# Minibinder design against a DUF3990 domain-containing protein

Target, a DUF3990 domain-containing protein: MNVLAFHGTGLSNYENIVKTKSFSFKRRDDHWLGNGVYFFVDDFERAKRWAEGNRPDKNTAPVVIETKFEFKQGELLDLDKSDGLKKLNDFARNFKTELQRKRVLINNTDEHKFHCKLLDAFVYRNKKYKAVCRTMNSSGNPVIGASGFVPLAKQLNIVEANIINICGLKLHSV

Starting minibinder: QSSAEKFLQTMKELMDILYKQFEENMKEILKYEDGEEEAEELVEEFVEFMLDLAREAEEFARSQ

In silico complex, binder last:
């Protein structure tokens, strides 16, 4: 399975990636698709807009990194597909059932972090997975467009950063 | 860091979330008459659950 992916960032961050031969990321408790390196699938313009508004190195020019991934069967956890989502849900249900029996309830304040950690745990327990993908709203507060459609963006989290071909990255000036 | 090590660390972080939520629940229970007795029972059950969870996570990580 071949995936064309785009990562919005700044020029200095790109130069550091090439120099160190490593994508850095900050480990966080609130990434919906777990911890790793995030890309937009097939959507250069979405990566460009992210680079323009949200790049970590605001003091240098926005850029978009293009790369391709080839996943063997079972290496991509696709949460847009019912069988992929079912595997994650089965893991979470087994865990949550025990919590309910022990009267341990998660309130809304920590629910998002809890779900993010469950996904991380599932992926790390099943080490064949190299990436997780899902179509997400393109903003935290989605607005229905003039056409009646909500803007969406397919996101890809590369959990195993070593599969990123640093020498094969293609840089686009924005 | 291996996948097994990442799993164990992630499970420890999950347990942190559970512990914080349990502490909040205990604070609410302790506001009521007889809350201390109820809280003692719940603490015992929670500690047992957390120890079992930690053991299961460590056994899985070690088997990898």
């Amino acid at each position: 399975m071949n995936v064309l992916a785009f990562h919005g960032t700044g020029l200095s961050n790109y130069e550091n990636i090439v120099k160190t031969k490593s994508f850095s990321f900050k480990r966080r408790d609130d990434h919906w698709l777990g911890n790793g390196v995030y890309f937009f699938v097939d959507d250069f313009e979405r990566a460009k807009r992210w680079a323009e508004g949200n790049r970590p190195d605001k003091n240098t020019a926005p850029v978009v990194i293009e790369t391709k991934f080839e996943f063997k069967q079972g290496e991509l956890l696709d949460l847009d597909k019912s069988d992929g989502l079912k595997k994650l849900n089965d893991f979470a249900r087994n865990f949550k059932t025990e919590l309910q029996r022990k009267r341990v309830l998660i309130n809304n304040t920590d629910e998002h972090k809890f779900h993010c950690k469950l996904l991380d745990a599932f992926v790390y327990r099943n080490k064949k997975y190299k990436a997780v993908c899902r179509t997400m709203n393109s903003s935290g507060n989605p607005v229905i467009g003039a056409s009646g459609f909500v803007p969406l963006a397919k996101q890809l989290n590369i959990v195993e950063a070593n599969i990123i071909n640093i020498c094969g990255l293609k840089l686009h000036s924005v | 860091q291996s996948s097994a090590e990442k799993f164990l660390q992630t499970m420890k972080e999950l347990m942190d979330i559970l512990y914080k939520q349990f502490e909040e629940n205990m604070k609410e229970i302790l506001k009521y008459e007889d809350g201390e007795e109820e809280a003692e029972e719940l603490v015992e059950e929670f500690v047992e659950f957390m120890l079992d969870l930690a053991r299961e996570a460590e056994e899985f990580a070690r088997s990898q």

All structures and effects on binding described here were computed, and none was tested by experiment.

## 1. S3D+T10I+E41K+F60W

Introducing S3D+T10I+E41K+F60W into the binder gave looser predicted binding. S3 had hydrogen-bonded to the backbone of target Y124, T10 had rested against target K117, D120 and A121, and F60 against target R125; E41 had no stable partner. The variant could not be placed reliably, and no single mutation could be blamed. The starting sequence remained the working design.

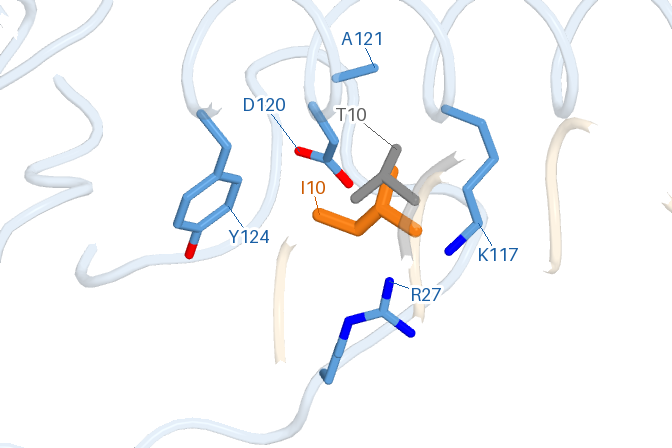
Binder T10I near target R27, K117, D120, A121 and Y124, with the old side chain gray, the new one orange and target residues blue. Here and below, any dashes link polar atoms that lie close in one sampled model; the text goes by what most predictions agree on, which may be fewer bonds.

## 2. F49E+Q64A

The computed verdict on F49E+Q64A was detrimental. Binder F49, in helix 2, had lain against target E98, L99 and K102, while the terminal Q64 only grazed target K127. No convincing complex emerged, plausibly because glutamate removed a hydrophobic face and brought negative charge toward target E98.

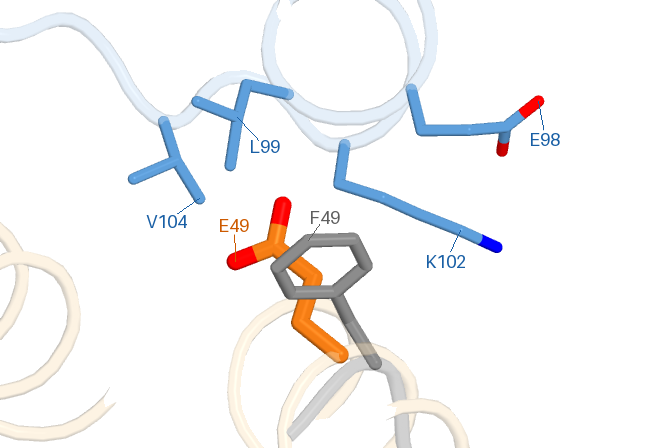
F49E overlaid on the earlier pose, with target E98, L99, K102 and V104.

## 3. L42P

Relative to the working design, L42P weakened the modeled association. The binder's leucine had leaned on target R103, and with proline the binding mode became uncertain. Proline lacks a backbone amide hydrogen, so it may have distorted helix 2 as well as removing that contact.

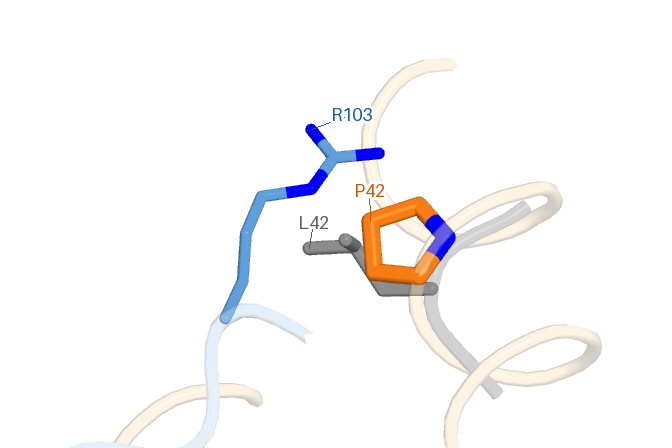
L42P overlaid on the earlier pose, beside target R103.

## 4. F7L+E13D+E24D+L53F

With F7L+E13D+E24D+L53F, affinity was expected to decrease. Binder F7 had covered target A121, Y124 and R125, E13 had formed salt bridges with target R27 and K117, and L53 had met target F95; E24 made no lasting contact. The variant had no dependable placement. Shorter side chains at 7 and 13 may have fallen short of their partners.

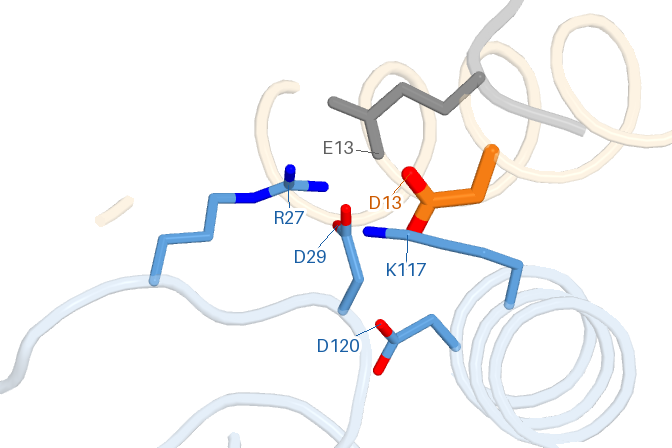
E13D overlaid on the earlier pose, with target R27, D29, K117 and D120.

## 5. K6F+F7Y+L18I+E40A

The K6F+F7Y+L18I+E40A variant was predicted to bind better, and it became the working design. In helix 1, I18 kept leucine's contacts with target L99 and F114 and added F95 and V104. Binder F6 still met target Y124, Y7 retained target A121, Y124 and R125, and position 40 stayed clear of the interface. Fuller hydrophobic packing was a likely cause, though the mutations were not separated.

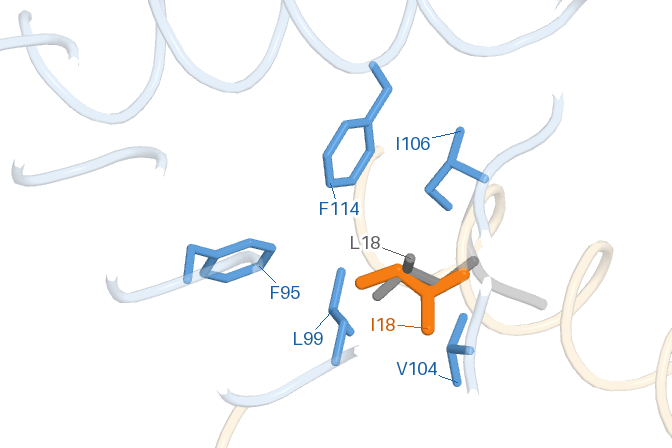
L18I among target F95, L99, V104, I106 and F114.

## 6. T10E

Introducing T10E loosened predicted binding. In the working design, T10 hydrogen-bonded to target R27 and nestled among target K117, D120, A121 and Y124. Glutamate left no well-defined complex, suggesting that this enclosed site beside an aspartate disfavored a longer, acidic side chain.

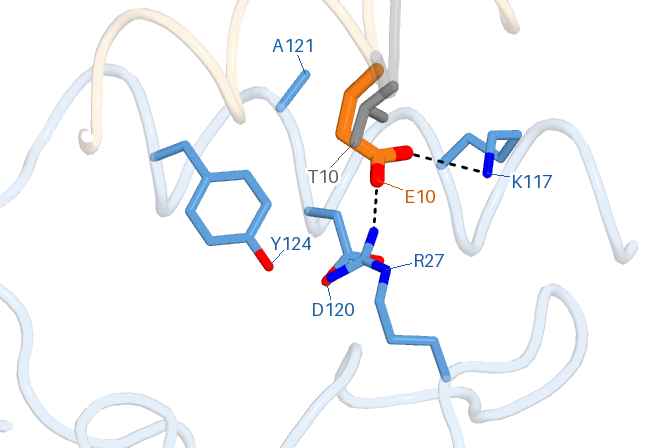
T10E among target R27, K117, D120, A121 and Y124.

## 7. N25D+L42F

For N25D+L42F, the modeled effect was detrimental. Binder N25 had bonded to the backbone of target R103, a residue that L42 also touched. The binder shifted: D25 now met target Q100 and L105, and F42 met target L99 and Q100. Contacts appeared elsewhere, but binder S3 and F6 lost target Y124, and the exchange apparently did not pay.

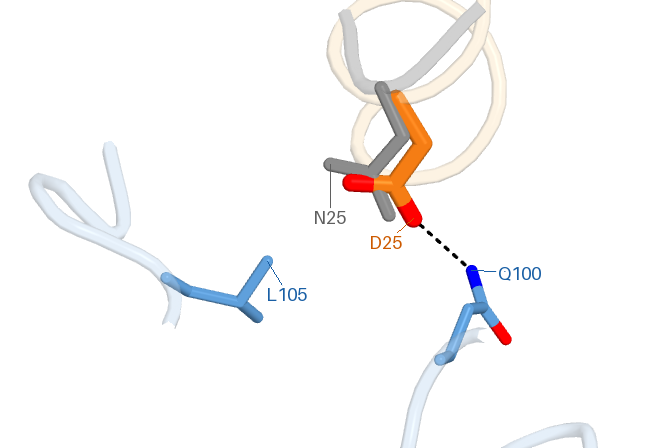
N25D with target Q100 and L105, the old binder overlaid on the new pose.

## 8. E13M+L42D

Compared with the working design, E13M+L42D greatly weakened the predicted association. Methionine could not replace the salt bridges from binder E13 to target R27 and K117, and aspartate lacked the nonpolar surface that L42 had offered target R103. Either loss could have mattered; the modeled complex was too uncertain to tell.

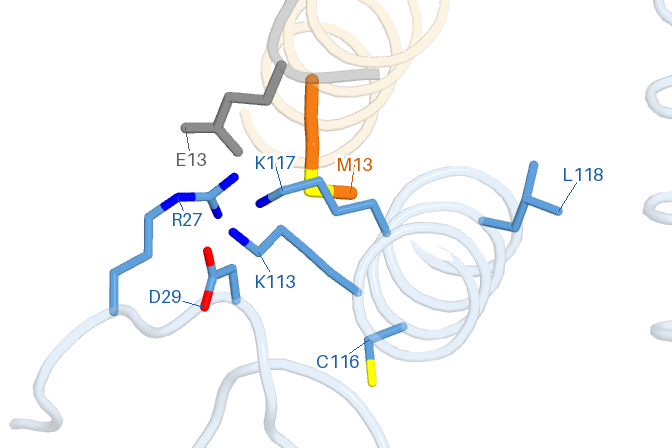
E13M overlaid on the earlier pose, near target R27, D29, K113 and K117.

## 9. F49W

With F49W, expected affinity increased greatly, and the mutation was carried forward. Tryptophan kept phenylalanine's contacts with target E98, L99 and K102 and also reached F95. The larger ring probably covered this patch more fully, outweighing the loss of packing between binder Q21, L42 and F46 and target N107, R103 and V104, respectively.

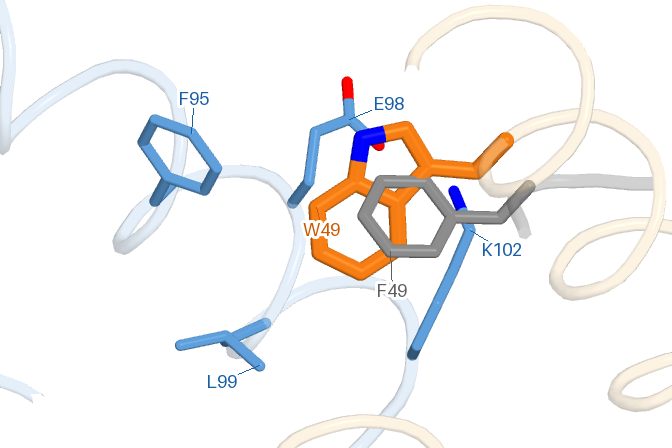
F49W against target F95, E98, L99 and K102.

## 10. F60W

The F60W variant was predicted to bind about the same and was not kept. Either ring, late in helix 2, rested on target R125. Binder Y7 gained a hydrogen bond to that arginine, and S3 and Q64 reached target K127, without evident benefit.

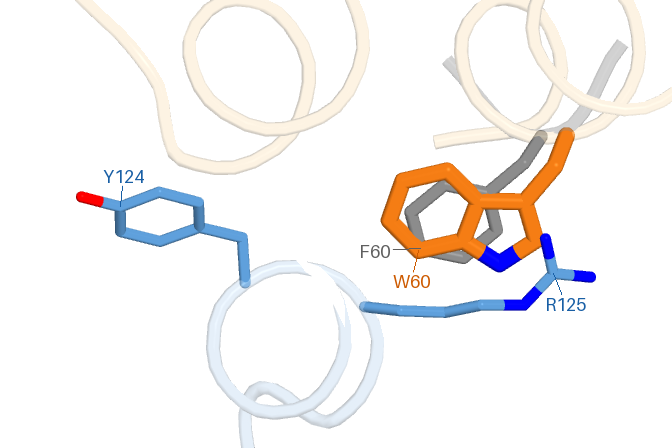
F60W beside target Y124 and R125.

## 11. N25Q+L42R

Introducing N25Q+L42R tightened predicted binding, and both joined the working design. The longer Q25 kept the hydrogen bond to the backbone of target R103 and added one to that of L105. Binder R42 bonded to the backbone of target K102 and R103, despite the nearby positive charge of R103. Packing also changed elsewhere, with binder W49 losing target F95. The new backbone bonds plausibly explained the pair's gain.

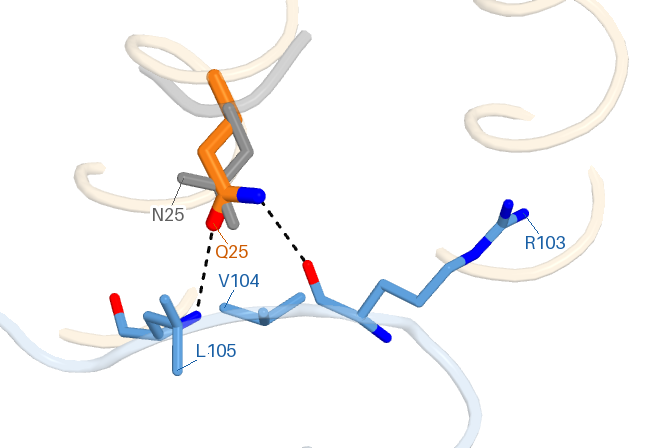
N25Q beside target R103, V104 and L105.

## 12. F6L

The computed verdict on F6L was inconsequential, so F6 stayed. Phenylalanine had touched target R27 and Y124, whereas leucine touched only Y124. Binder Y7 gained a bond to target R125 as S3 lost target K127. An aliphatic side chain seemed sufficient here.

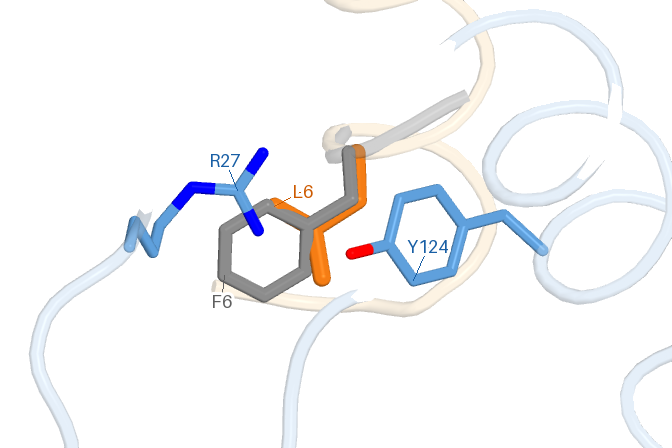
F6L beside target R27 and Y124.

## 13. L14I+Q21N

Relative to the working design, L14I+Q21N strengthened the modeled association and was adopted. In helix 1, I14 added target F95 to leucine's contacts with F114, K117 and L118. Binder Q21 had lain along target L105, I106 and N107; the shorter N21 kept I106 and hydrogen-bonded to N107 and D110. Binder K20 also gained a salt bridge with target D110. Both packing and polar pairing may have contributed.

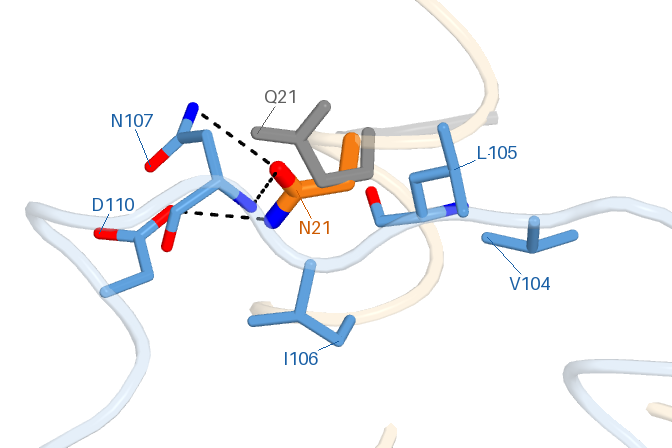
Q21N near target L105, I106, N107 and D110.

## 14. L53I+F60W

With L53I+F60W, affinity was expected to stay put, and the working design was unchanged. Either residue at binder position 53 only brushed target F95, and W60 met target R125 as F60 had. Binder I14 lost target F95 at no apparent cost.

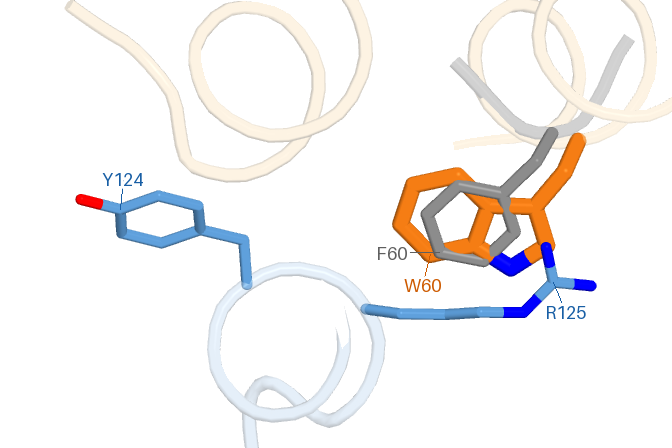
F60W with target Y124 and R125.

## 15. N21K+Q25R+R42E+E56L

The N21K+Q25R+R42E+E56L variant was predicted to bind far worse. Binder N21, Q25 and R42 had supplied hydrogen bonds along the target from K102 to D110, while E56 only skimmed target R125. No credible bound arrangement remained. Disruption of that network was the likely cause; glutamate, for instance, cannot donate hydrogen bonds as arginine does.

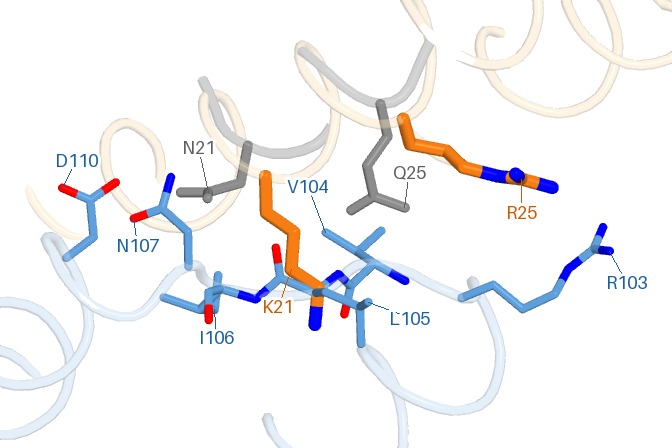
N21K+Q25R overlaid on the earlier pose, along target R103 to N107 and D110.

## 16. E13D+N21R+E45R+E56D

Introducing E13D+N21R+E45R+E56D gave much looser predicted binding, with no trustworthy geometry. Binder D13 may have been too short for the salt bridge to target K117, and R21 too bulky for asparagine's site by target N107 and D110. R45 could have repelled target K102, which E45 had touched. Binder E56 had been only marginally involved.

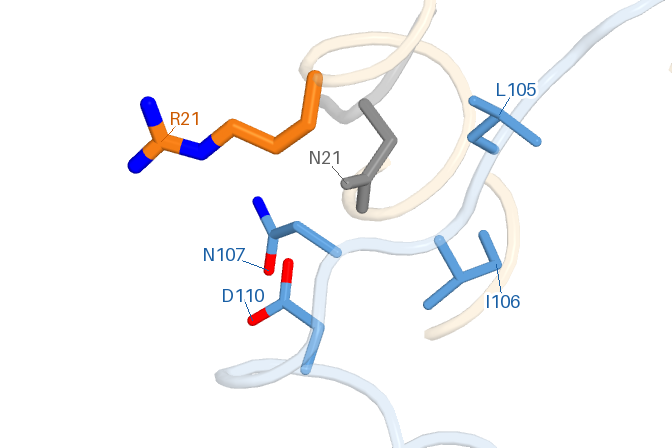
N21R overlaid on the earlier pose, with target L105, I106, N107 and D110.

## 17. R42Y

For R42Y, the modeled effect was detrimental. Tyrosine lay against target K102 and R103 and hydrogen-bonded to R103, but gave up arginine's backbone bonds. Binder Q25 also lost its hold on target V104 and L105. Those interactions appeared to matter more than relief from like-charge repulsion.

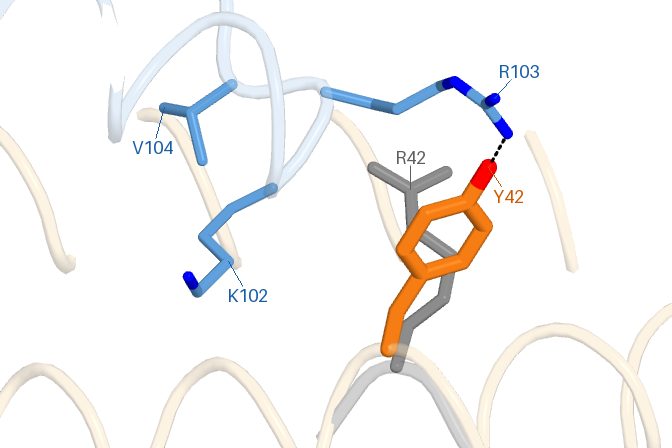
R42Y beside target K102, R103 and V104.

## 18. F6R+E13A+E38I+F60K

Against the working design, F6R+E13A+E38I+F60K sharply weakened the predicted association. It removed the salt bridges from binder E13 and E38 to target K117 and R103, and replaced the rings beside target R27 and R125 with positive charges. The variant's placement was unresolved, but a poorer charge match to this basic surface was plausible.

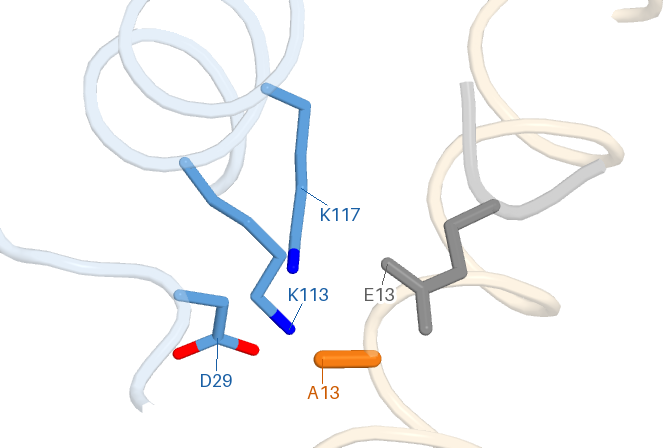
E13A overlaid on the earlier pose, with target D29, K113 and K117.

## 19. E45L+F46Y

With E45L+F46Y, expected affinity fell steeply. In helix 2, E45 had rested on target K102 and F46 on target V104, and the variant found no reliable fit. Losing an acid beside lysine or burying a hydroxyl could have hurt, but these contacts did not explain so large a drop.

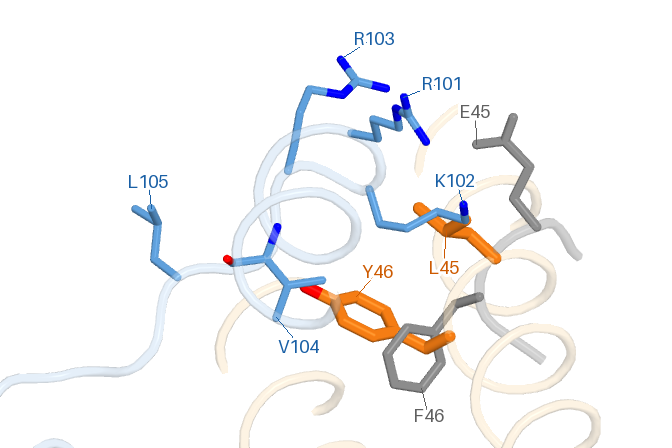
E45L+F46Y overlaid on the earlier pose, along target R101 to L105.

## The final design and what the target favored

The best design came from variant 13 and carried K6F+F7Y+L14I+L18I+Q21N+N25Q+E40A+L42R+F49W. It was predicted to bind far better than the start, with a confidently modeled interface.

Final sequence: QSSAEFYLQTMKEIMDIIYKNFEEQMKEILKYEDGEEEAAERVEEFVEWMLDLAREAEEFARSQ

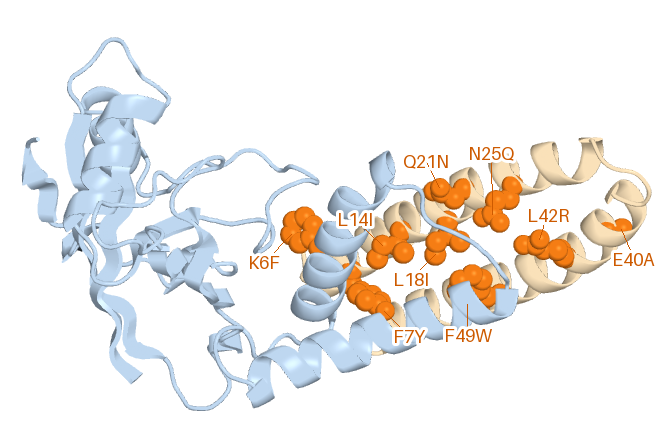
The final complex, with the target pale blue, the binder pale orange and side chains that differ from the start as orange spheres.

The predictions favored a hydrophobic center, with binder I14, I17 and I18 around target F114, and tryptophan at 49 against target E98, L99 and K102. That tryptophan was the only gain traced to a single mutation. Near target Y124 and R125, the favored binder had a compact threonine at 10, aromatics at 7 and 60, and phenylalanine or leucine at 6; enlarging the ring at 60 added nothing.

Along the target stretch from K102 to D110, the models favored hydrogen-bond donors of suitable reach: binder asparagine at 21, glutamine at 25 and arginine at 42. They also supported keeping binder glutamates at 13, 38 and 45 opposite target K117, R103 and K102, although these were only ever changed alongside other positions.

On single-mutation predictions, the binder residues to avoid were glutamate at 10 and proline or tyrosine at 42. Combined variants argued, less directly, against acids at 42 or 49, long basic side chains at 21, and E45L together with F46Y.